# S4 domain protein (Moorella): antibody Fv design notes

The target was the S4 domain protein from Moorella, and the binder was an antibody Fv with a heavy chain (H:) and a light chain (L:), each numbered sequentially from its first residue.

Target sequence: MPHPAGKDQYRTGKQPARCLKGLIMPSKNVPITTPSIRLDQFLKWAGIAATGGQAKAMIAGGLVRVNGQTEKRRSHPIGPGDEVEVKGDSYKLTAAPVD

Starting Fv, the first template: VH: QVQLVQSGAEVKKPGASVKVSCKASGYNFEKHFISWVRQAPGQGIEWMGWILPSIERPNYAQKVQGRVTMTTDRSTSTAYMDLRSLRSDDTAVYYCARAVHRLLDDGGFSFSMDVWGQGTTVTVSS VL: DVVMTQSPLSLPVTLGQPASISCRSSQSLLSSDGYTYLNWFQQRPGQSPRRLIYKVSNRASGVPDRFSGSGSGTDFTLKISRVEAEDVGFYYCMQSLGSSVTFGGGTKVEIK

Co-folded model of the target and the binder:
């Protein structure tokens, strides 16, 4: 099981938050081959959550934003053009070539 | 023209590490997984893992878990496979391949490997 | 893991004659999406593997039509309708439905 990267190893009081006024974190492109996937499937598939239960807890806990808005429904569909923010990173879903 | 070009052959002693590079061109590097496999002399093909360049969260085969690190550099469209604590049975040709993937209903995915690098021979001997 | 078993291990053939390679998986490769995730690869002597067939019967780009794939569930076949000299080498099936890909042990095709 891959562990989340240690980039959330916080340095309380010593470093600015990941999202300061006027700073925009670059999006990581995530290619999908379907018109949509569920938000919880995305978190598991991308390795952001190790289990469906972890994905559910993260989403229900308000830790995940879709297109700038907090999303608490684990089954919320996302697709190409949508942007997901979680754990200090931004992910942009894109269309991928299919066989 | 889609192409994967790998680094040159390596000769290593047991206990050393090797890092193989795989430079991609002719397609959008971020839209495909990179898979790594190896083939020992006179043997079949063994899958080692895959990585999605944009996320850099690889999935490793159990046999190499703990000894392998797969990374990418999106600015150079290059994937890397670093294998540590080399043993003589790591002697093989190592291939990178571009994967075409499909998300499955259970949250998993299927992929095939449509373009292969030329291979990198790694020889581990004392 | 899904185990892939190929037969025969060695297949001596006569130029211009058909060849057939069998591959069996330890579990069904049919997905709920209606596709079966079985691939075939060719490896000529001294070369990298090359994809021949994906999803059982679809030829990859540039693959001659003398190559065909068939099968369902757990039982699959690669056929070469008329073997040519450049067809010598190893052939591998691969499943891509499981959590990790697995290859068959390979079949060596050689001219007798």
């Amino acid at each position: 099981m891959p562990h989340p990267a240690g980039k959330d190893q916080y340095r309380t009081g010593k470093q600015p938050a990941r999202c300061l006024k006027g700073l925009i974190m670059p999006s990581k492109n995530v290619p999908i081959t379907t018109p949509s996937i569920r938000l919880d499937q995305f978190l598991k598939w991308a390795g952001i959550a190790a289990t469906g239960g972890q994905a559910k807890a993260m989403i229900a806990g308000g830790l995940v934003r879709v297109n700038g808005q907090t999303e608490k429904r684990r089954s919320h569909p996302i697709g190409p053009g949508d942007e997901v923010e979680v754990k200090g990173d931004s992910y942009k879903l894109t269309a991928a070539p299919v066989d | 023209q889609v192409q994967l070009v790998q680094s040159g052959a390596e000769v290593k002693k047991p206990g050393a590490s090797v890092k193989v590079s795989c430079k991609a061109s002719g397609y959008n590097f971020e839209k495909h997984f990179i898979s790594w496999v190896r083939q020992a002399p006179g043997q079949g093909i063994e899958w080692m893992g895959w990585i999605l360049p944009s996320i850099e969260r690889p999935n490793y085969a159990q046999k190499v878990q703990g000894r392998v690190t797969m990374t990418t550099d999106r600015s150079t469209s290059t994937a890397y496979m670093d294998l540590r604590s080399l043993r003589s049975d790591d002697t093989a040709v190592y291939y990178c391949a571009r994967a075409v993937h499909r998300l499955l209903d259970d949250g998993g995915f299927s992929f095939s490997m449509d373009v292969w690098g030329q291979g990198t021979t790694v020889t581990v001997s004392s | 893991d899904v185990v892939m078993t190929q037969s025969p291990l060695s297949l001596p053939v006569t130029l211009g004659q058909p060849a057939s390679i069998s591959c069996r998986s330890s579990q069904s490769l049919l997905s709920s999406d209606g596709y079966t995730y079985l691939n075939w690869f060719q490896q000529r002597p001294g070369q990298s593997p090359r994809r021949l067939i994906y999803k059982v019967s679809n030829r990859a780009s540039g693959v001659p039509d003398r190559f065909s794939g068939s099968g369902s569930g757990t039982d699959f076949t690669l056929k070469i309708s008329r073997v040519e000299a450049e067809d010598v080498g190893f052939y591998y099936c691969m499943q891509s439905l499981g959590s990790s890909v697995t290859f068959g042990g390979g079949t060596k095709v050689e001219i007798k």

Every structure, contact and ranking below came from computation; none has been tested at the bench, so whether any of these designs binds is unknown.

## CDR-H2 against the target's Asn29–Pro31 strand and Trp45

The H:Ser54Tyr mutant was inferior to the template by the score. In the template, the side chain of H:Ser54 made an H-bond to the backbone of target Asn29 and rested against the same residue. The mutant's predicted pose was too uncertain to show what H:Tyr54 did instead. A likely reason for the drop is size: a small polar side chain suited this close contact, and a bulky aromatic ring probably did not. The template stayed as it was.

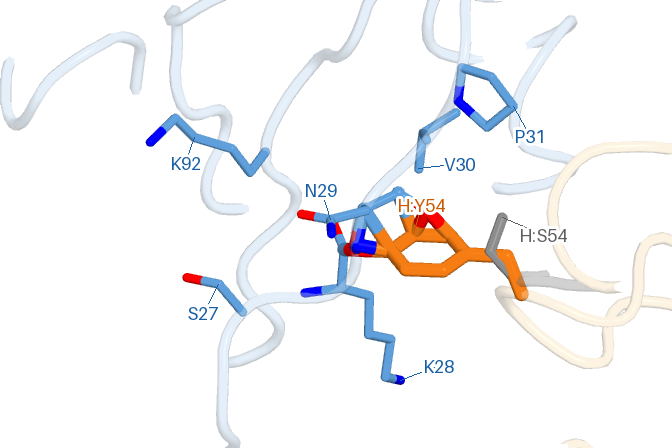
H:Ser54Tyr, with the old side chain in gray, the new one in orange and target residues including Asn29 and Val30 in blue. The close-ups each come from a single predicted structure, whose polar contacts are dashed; a bond that most other predictions lack is treated as absent in the text.

The H:Leu52Phe mutant was disfavored by the calculation. H:Leu52 sat in CDR-H2 and packed against target Pro31 and Trp45, two hydrophobic residues. Phenylalanine is hydrophobic too, so loss of greasy character cannot explain the result; its larger, flatter side chain may have fitted less well in the space leucine had filled. No dependable contacts could be read for the new residue. The template was kept.

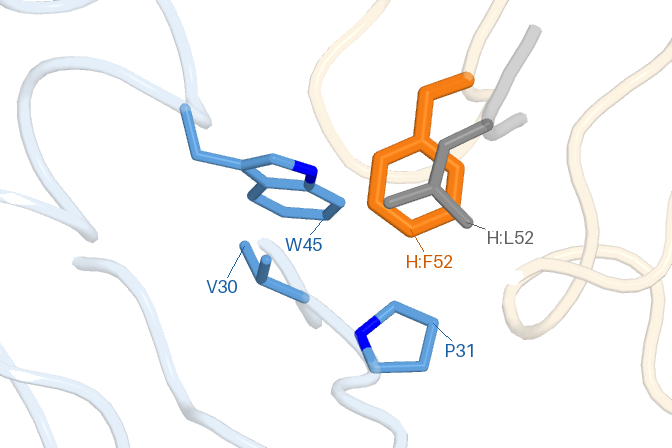
H:Leu52Phe beside target Val30, Pro31 and Trp45.

The H:Ile55Val/H:Arg102Lys mutant was predicted to weaken binding. H:Ile55, in CDR-H2, packed on target Val30 and Ala46, while H:Arg102, in CDR-H3, made only slight contact with target Thr33. Both swaps were conservative: valine is one carbon shorter than isoleucine, and lysine keeps arginine's positive charge. The model gave no trustworthy view of either new side chain, and the pair was tried together, so the loss could not be assigned to one of them. The template was unchanged.

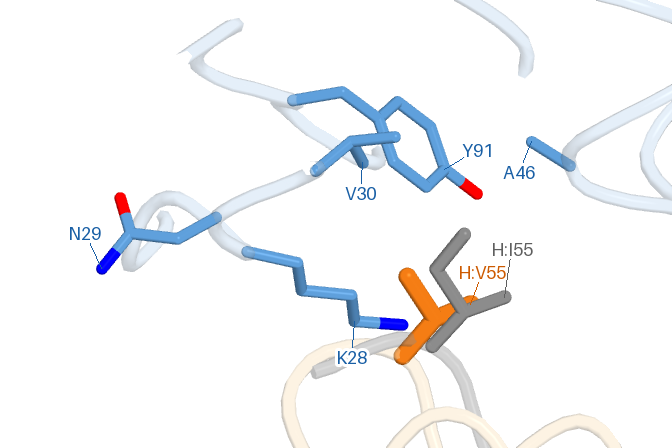
H:Ile55Val near target Val30, Ala46 and Tyr91.

## CDR-H3 at Trp45, and the edges of the interface

The H:Phe109Trp/L:Tyr54Val mutant underperformed the template in silico. H:Phe109, late in CDR-H3, packed on target Trp45. On the other side of the site, L:Tyr54, a light-chain framework residue, packed on target Asp99. The first swap enlarged an aromatic side chain; the second replaced a large one with a small aliphatic one, which probably left less surface to cover Asp99. With both changed at once and the new contacts unresolved, their shares in the loss stayed unknown. The template was retained.

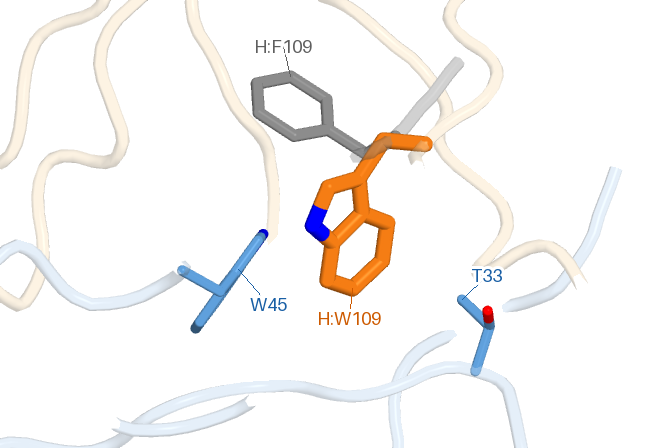
H:Phe109Trp facing target Trp45, with Thr33 nearby.

The H:Arg57Lys/H:Ser112Tyr mutant was inferior by the score. H:Arg57, at the edge of CDR-H2, packed on target Gly47; H:Ser112, in CDR-H3, had no lasting contact with the target. Lysine preserved the positive charge at 57, so charge alone does not account for the result. The contacts did not explain it further, and the two swaps were not separated. The same template went forward.

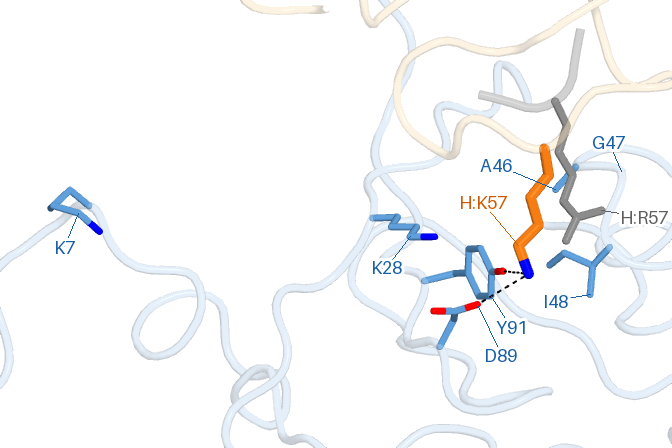
H:Arg57Lys near target Ala46, Gly47 and Ile48.

The H:Arg57Ser/H:Arg102Pro mutant was also disfavored by the calculation. The template's H:Arg57 still packed on target Gly47, and H:Arg102 still made its slight contact with Thr33. This mutant removed two positive charges and two long side chains, and it put a conformationally restricted proline into CDR-H3. Any of these changes could have contributed, but the uncertain pose did not show which mattered. The template was not replaced.

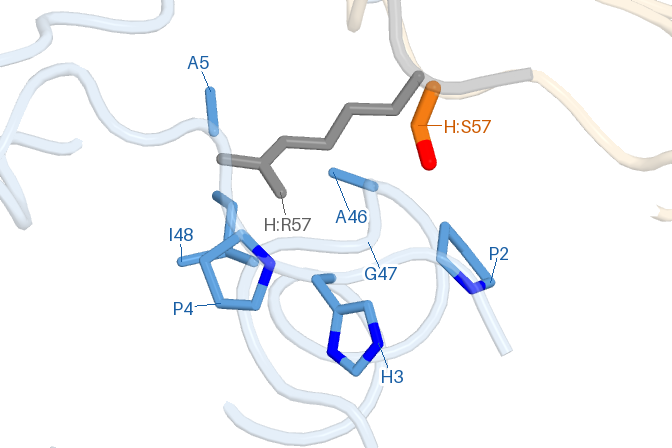
H:Arg57Ser, laid onto the earlier design's pose, near target Ala46, Gly47 and Ile48.

The H:Phe109Leu/L:Ser31Tyr mutant outperformed the template in silico and became the new template. The contacts at the swapped positions did not explain the gain: H:Phe109 had packed on target Trp45, whereas H:Leu109 showed no lasting contact, and position 31 in CDR-L1 had none before or after. The differences lay elsewhere. H:Ile55 now packed on target Lys28 and Tyr91 but no longer on Val30, and H:Leu103 gained packing on Ile32 while losing its backbone H-bond to Thr33. A small shift of the binder might account for this pattern, though neither swap could be credited alone.

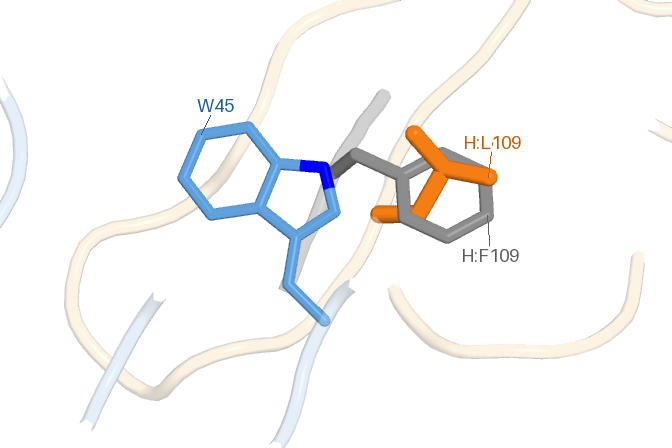
H:Phe109Leu beside target Trp45.

## The centre of CDR-H3: positions 101 and 103

The H:His101Phe mutant was superior to the template by the score, and by a large margin. H:His101 had used its side chain for an H-bond to the backbone of target Pro31 and had packed on Pro31 and Thr33. H:Phe101 gave up that H-bond but kept both packing contacts and added Trp45 and Ala96. The H-bond from the backbone of H:Leu103 to target Thr33 also returned. Because this was a single swap, the predicted gain belonged to it, and the likeliest reason is that a hydrophobic aromatic ring suited this largely nonpolar surface better than histidine. H:Phe101 was carried forward in the new template.

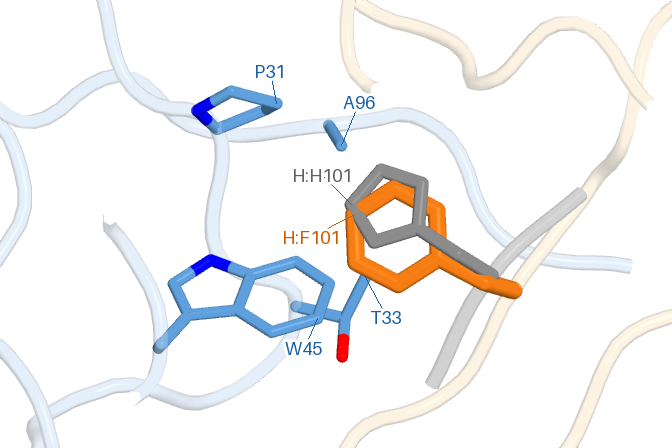
H:His101Phe over target Pro31, Thr33, Trp45 and Ala96.

The H:Leu103Arg/H:Leu109Tyr mutant was strongly disfavored by the calculation. In the current template, H:Leu103 packed on target Ile32 and Trp45 while its backbone made an H-bond to Thr33, and H:Leu109 now packed on Trp45 as well. Placing a charged arginine where leucine had met two hydrophobic residues was probably costly. Tyrosine at 109 brought both bulk and a polar group, but its separate effect was not tested. No reliable new contacts emerged, and the template stood.

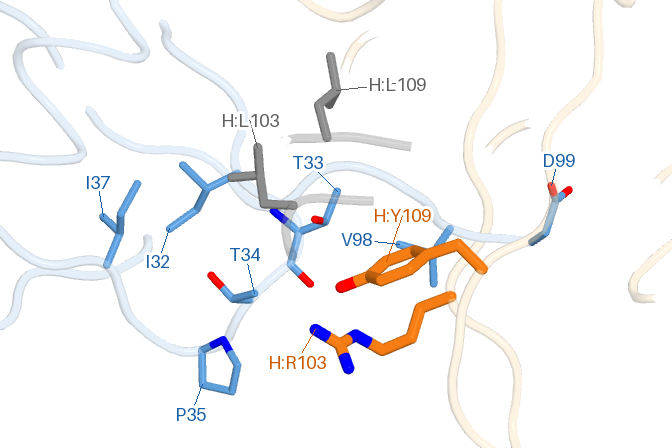
H:Leu103Arg/H:Leu109Tyr, laid onto the earlier design's pose, near target Ile32, Thr33 and Ile37.

## CDR-H2 revisited

The H:Ile55Val/L:Val56Ala mutant was predicted to strengthen binding, and it became the template. H:Val55 kept every packing contact that H:Ile55 had held, on target Lys28, Ala46 and Tyr91, so the shorter side chain was evidently enough to reach them in this model. L:Val56, in CDR-L2, had no lasting target contact, and neither did L:Ala56. Elsewhere, H:Glu30 gained packing on target Asn29. The contacts hardly explained the improvement, and it could not be divided between the two swaps. This was the same valine that had appeared in a losing pair with H:Arg102Lys, on an earlier template.

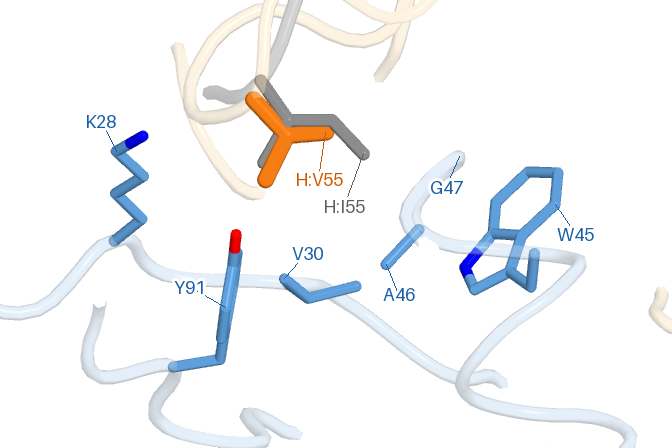
H:Ile55Val near target Lys28, Ala46 and Tyr91.

The H:Leu52Phe mutant, now built on the improved template, was far inferior by the score. H:Leu52 had again packed on target Pro31 and Trp45, and again the phenylalanine version gave no dependable pose. As a lone swap it had now lost on two different templates, more heavily the second time. That supports the inference that the larger ring suited this spot poorly. The template kept leucine.

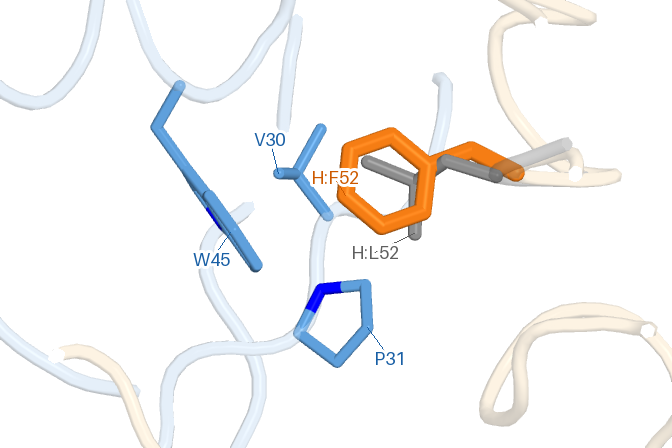
H:Leu52Phe beside target Val30, Pro31 and Trp45, on the later template.

## CDR-H1 and the ring of contacts around Trp45

The H:Phe33Leu/H:Ala99Ser mutant was favored by the calculation and replaced the template. H:Phe33, in CDR-H1, had packed on target Trp45; H:Leu33 only grazed it. Position 99, in CDR-H3, had no lasting target contact with either residue. The visible gains were at the target's C-terminal end: H:Arg102 packed on Val98 and used its side chain for an H-bond to the backbone of Asp99, and the side chain of L:Lys55 made another to the same backbone. H:Glu30 lost its packing on Asn29. The new polar contacts may have outweighed the thinner cover on Trp45, but which swap brought them about was not resolved.

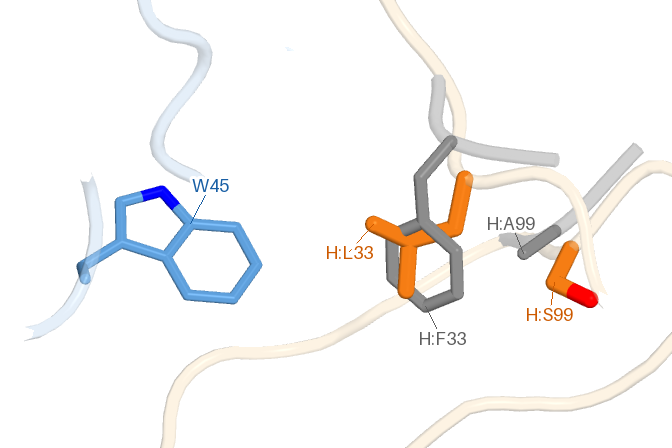
H:Phe33Leu/H:Ala99Ser, with target Trp45.

The H:Glu30Leu/H:Phe101Met mutant was predicted to weaken binding severely. H:Glu30 had made an H-bond to target Asn29, which a leucine side chain cannot form. H:Phe101 had packed on Pro31, Thr33, Trp45 and Ala96; methionine is also hydrophobic but lacks the aromatic ring. Both changes plausibly hurt, yet their shares could not be separated, and the new contacts were not reliably modelled. The template was left alone.

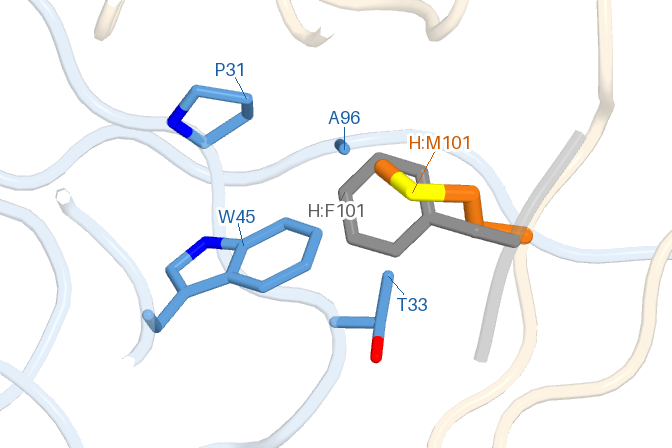
H:Phe101Met, laid onto the earlier design's pose, near target Pro31, Thr33, Trp45 and Ala96.

The H:Leu52Val/L:Tyr54Lys mutant underperformed in silico. H:Val52 still packed on target Trp45 but lost Pro31, as might be expected of a shorter side chain. L:Lys54 exchanged tyrosine's packing on Asp99 for a salt bridge with it. H:Leu33 and H:Phe101 gained packing on Trp45 and Ile32 respectively, but H:Val100 and H:Arg102 both lost Val98, and H:Arg102 also lost its H-bond to the backbone of Asp99. The new salt bridge evidently did not compensate for the combined losses. The template did not change.

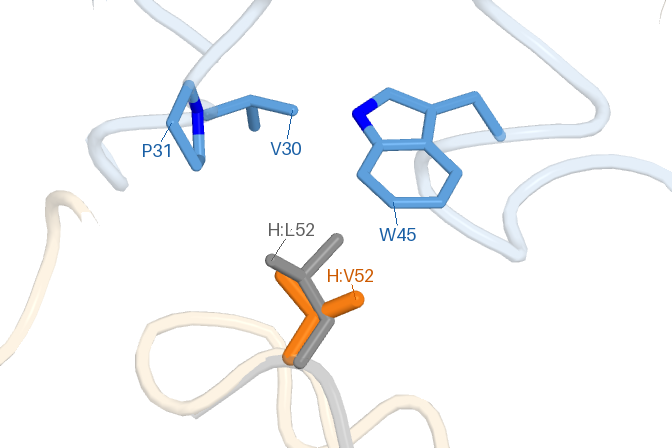
H:Leu52Val near target Val30, Pro31 and Trp45.

The H:Leu52Asn/H:Phe101Leu mutant was far inferior by the score. It altered two residues that shared target Pro31 and Trp45, with H:Phe101 also covering Thr33 and Ala96. Asparagine put a polar group against a hydrophobic surface, and leucine removed the aromatic ring at 101; either could have contributed. The pose was too uncertain to show more, and the template remained in place.

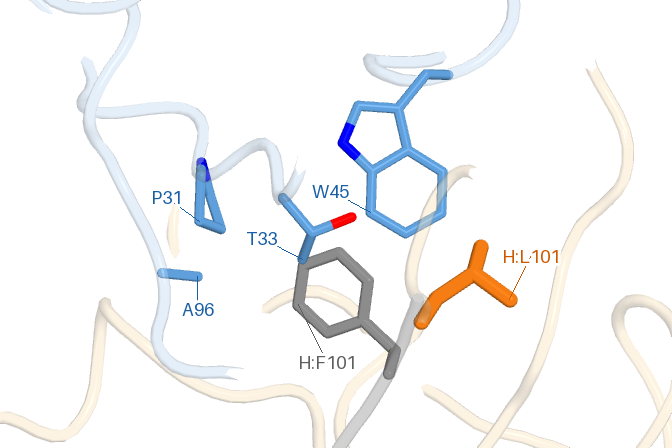
H:Phe101Leu, laid onto the earlier design's pose, near target Pro31, Thr33, Trp45 and Ala96.

## The best design

The best design overall was the H:Phe33Leu/H:Ala99Ser mutant, which also carried H:Phe109Leu, L:Ser31Tyr, H:His101Phe, H:Ile55Val and L:Val56Ala. It ranked far above the starting Fv, with a confidently predicted interface.

Final Fv: VH: QVQLVQSGAEVKKPGASVKVSCKASGYNFEKHLISWVRQAPGQGIEWMGWILPSVERPNYAQKVQGRVTMTTDRSTSTAYMDLRSLRSDDTAVYYCARSVFRLLDDGGLSFSMDVWGQGTTVTVSS VL: DVVMTQSPLSLPVTLGQPASISCRSSQSLLYSDGYTYLNWFQQRPGQSPRRLIYKASNRASGVPDRFSGSGSGTDFTLKISRVEAEDVGFYYCMQSLGSSVTFGGGTKVEIK

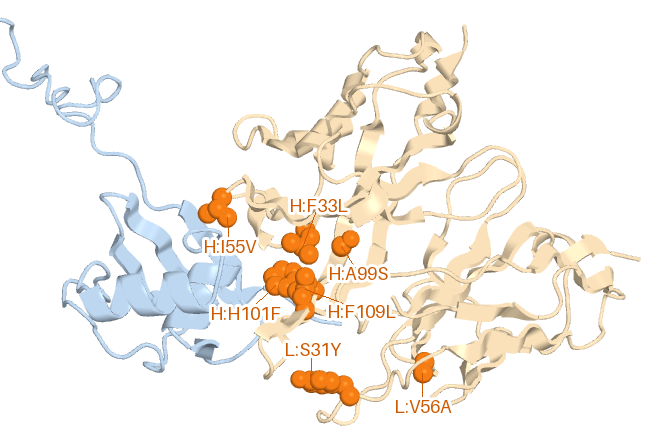
The whole final complex, with the target in pale blue, the binder in pale orange and the side chains that differ from the start as orange spheres.

## What this target wants from a binder

The predictions favored a hydrophobic core around target Pro31, Ile32 and Trp45. Phenylalanine at H:101 had the clearest support, since it beat histidine as a single swap; methionine and leucine there appeared only in losing pairs. Leucine was the best residue tried at H:52: phenylalanine lost twice on its own, while valine and asparagine lost in company. Leucine at H:103 also looked worth keeping, and arginine there is best avoided, although its test included a second swap. At H:109 leucine came with a gain, and tryptophan and tyrosine came with losses, always in pairs.

Around that core, the predictions favored small or polar side chains in particular places. Serine suited H:54, where tyrosine lost alone. Glutamate at H:30 kept an H-bond to target Asn29, and its one replacement, leucine, was in a heavily losing pair. Arginine at H:57 was not improved by lysine or serine, again in pairs. Valine at H:55 was acceptable in the later template, but its own effect remained unclear.

At the target's C-terminal end, Asp99 called for positive charge and polar contact. In the final model, L:Arg51 formed a salt bridge with it, and H:Arg102 and L:Lys55 made H-bonds to its backbone. L:Tyr54 packed there too, and both of its replacements, valine and lysine, belonged to losing pairs. For a next design, the predictions favor keeping these contacts and the hydrophobic core together, and avoiding oversized rings at H:52 and H:54 or a charge at H:103.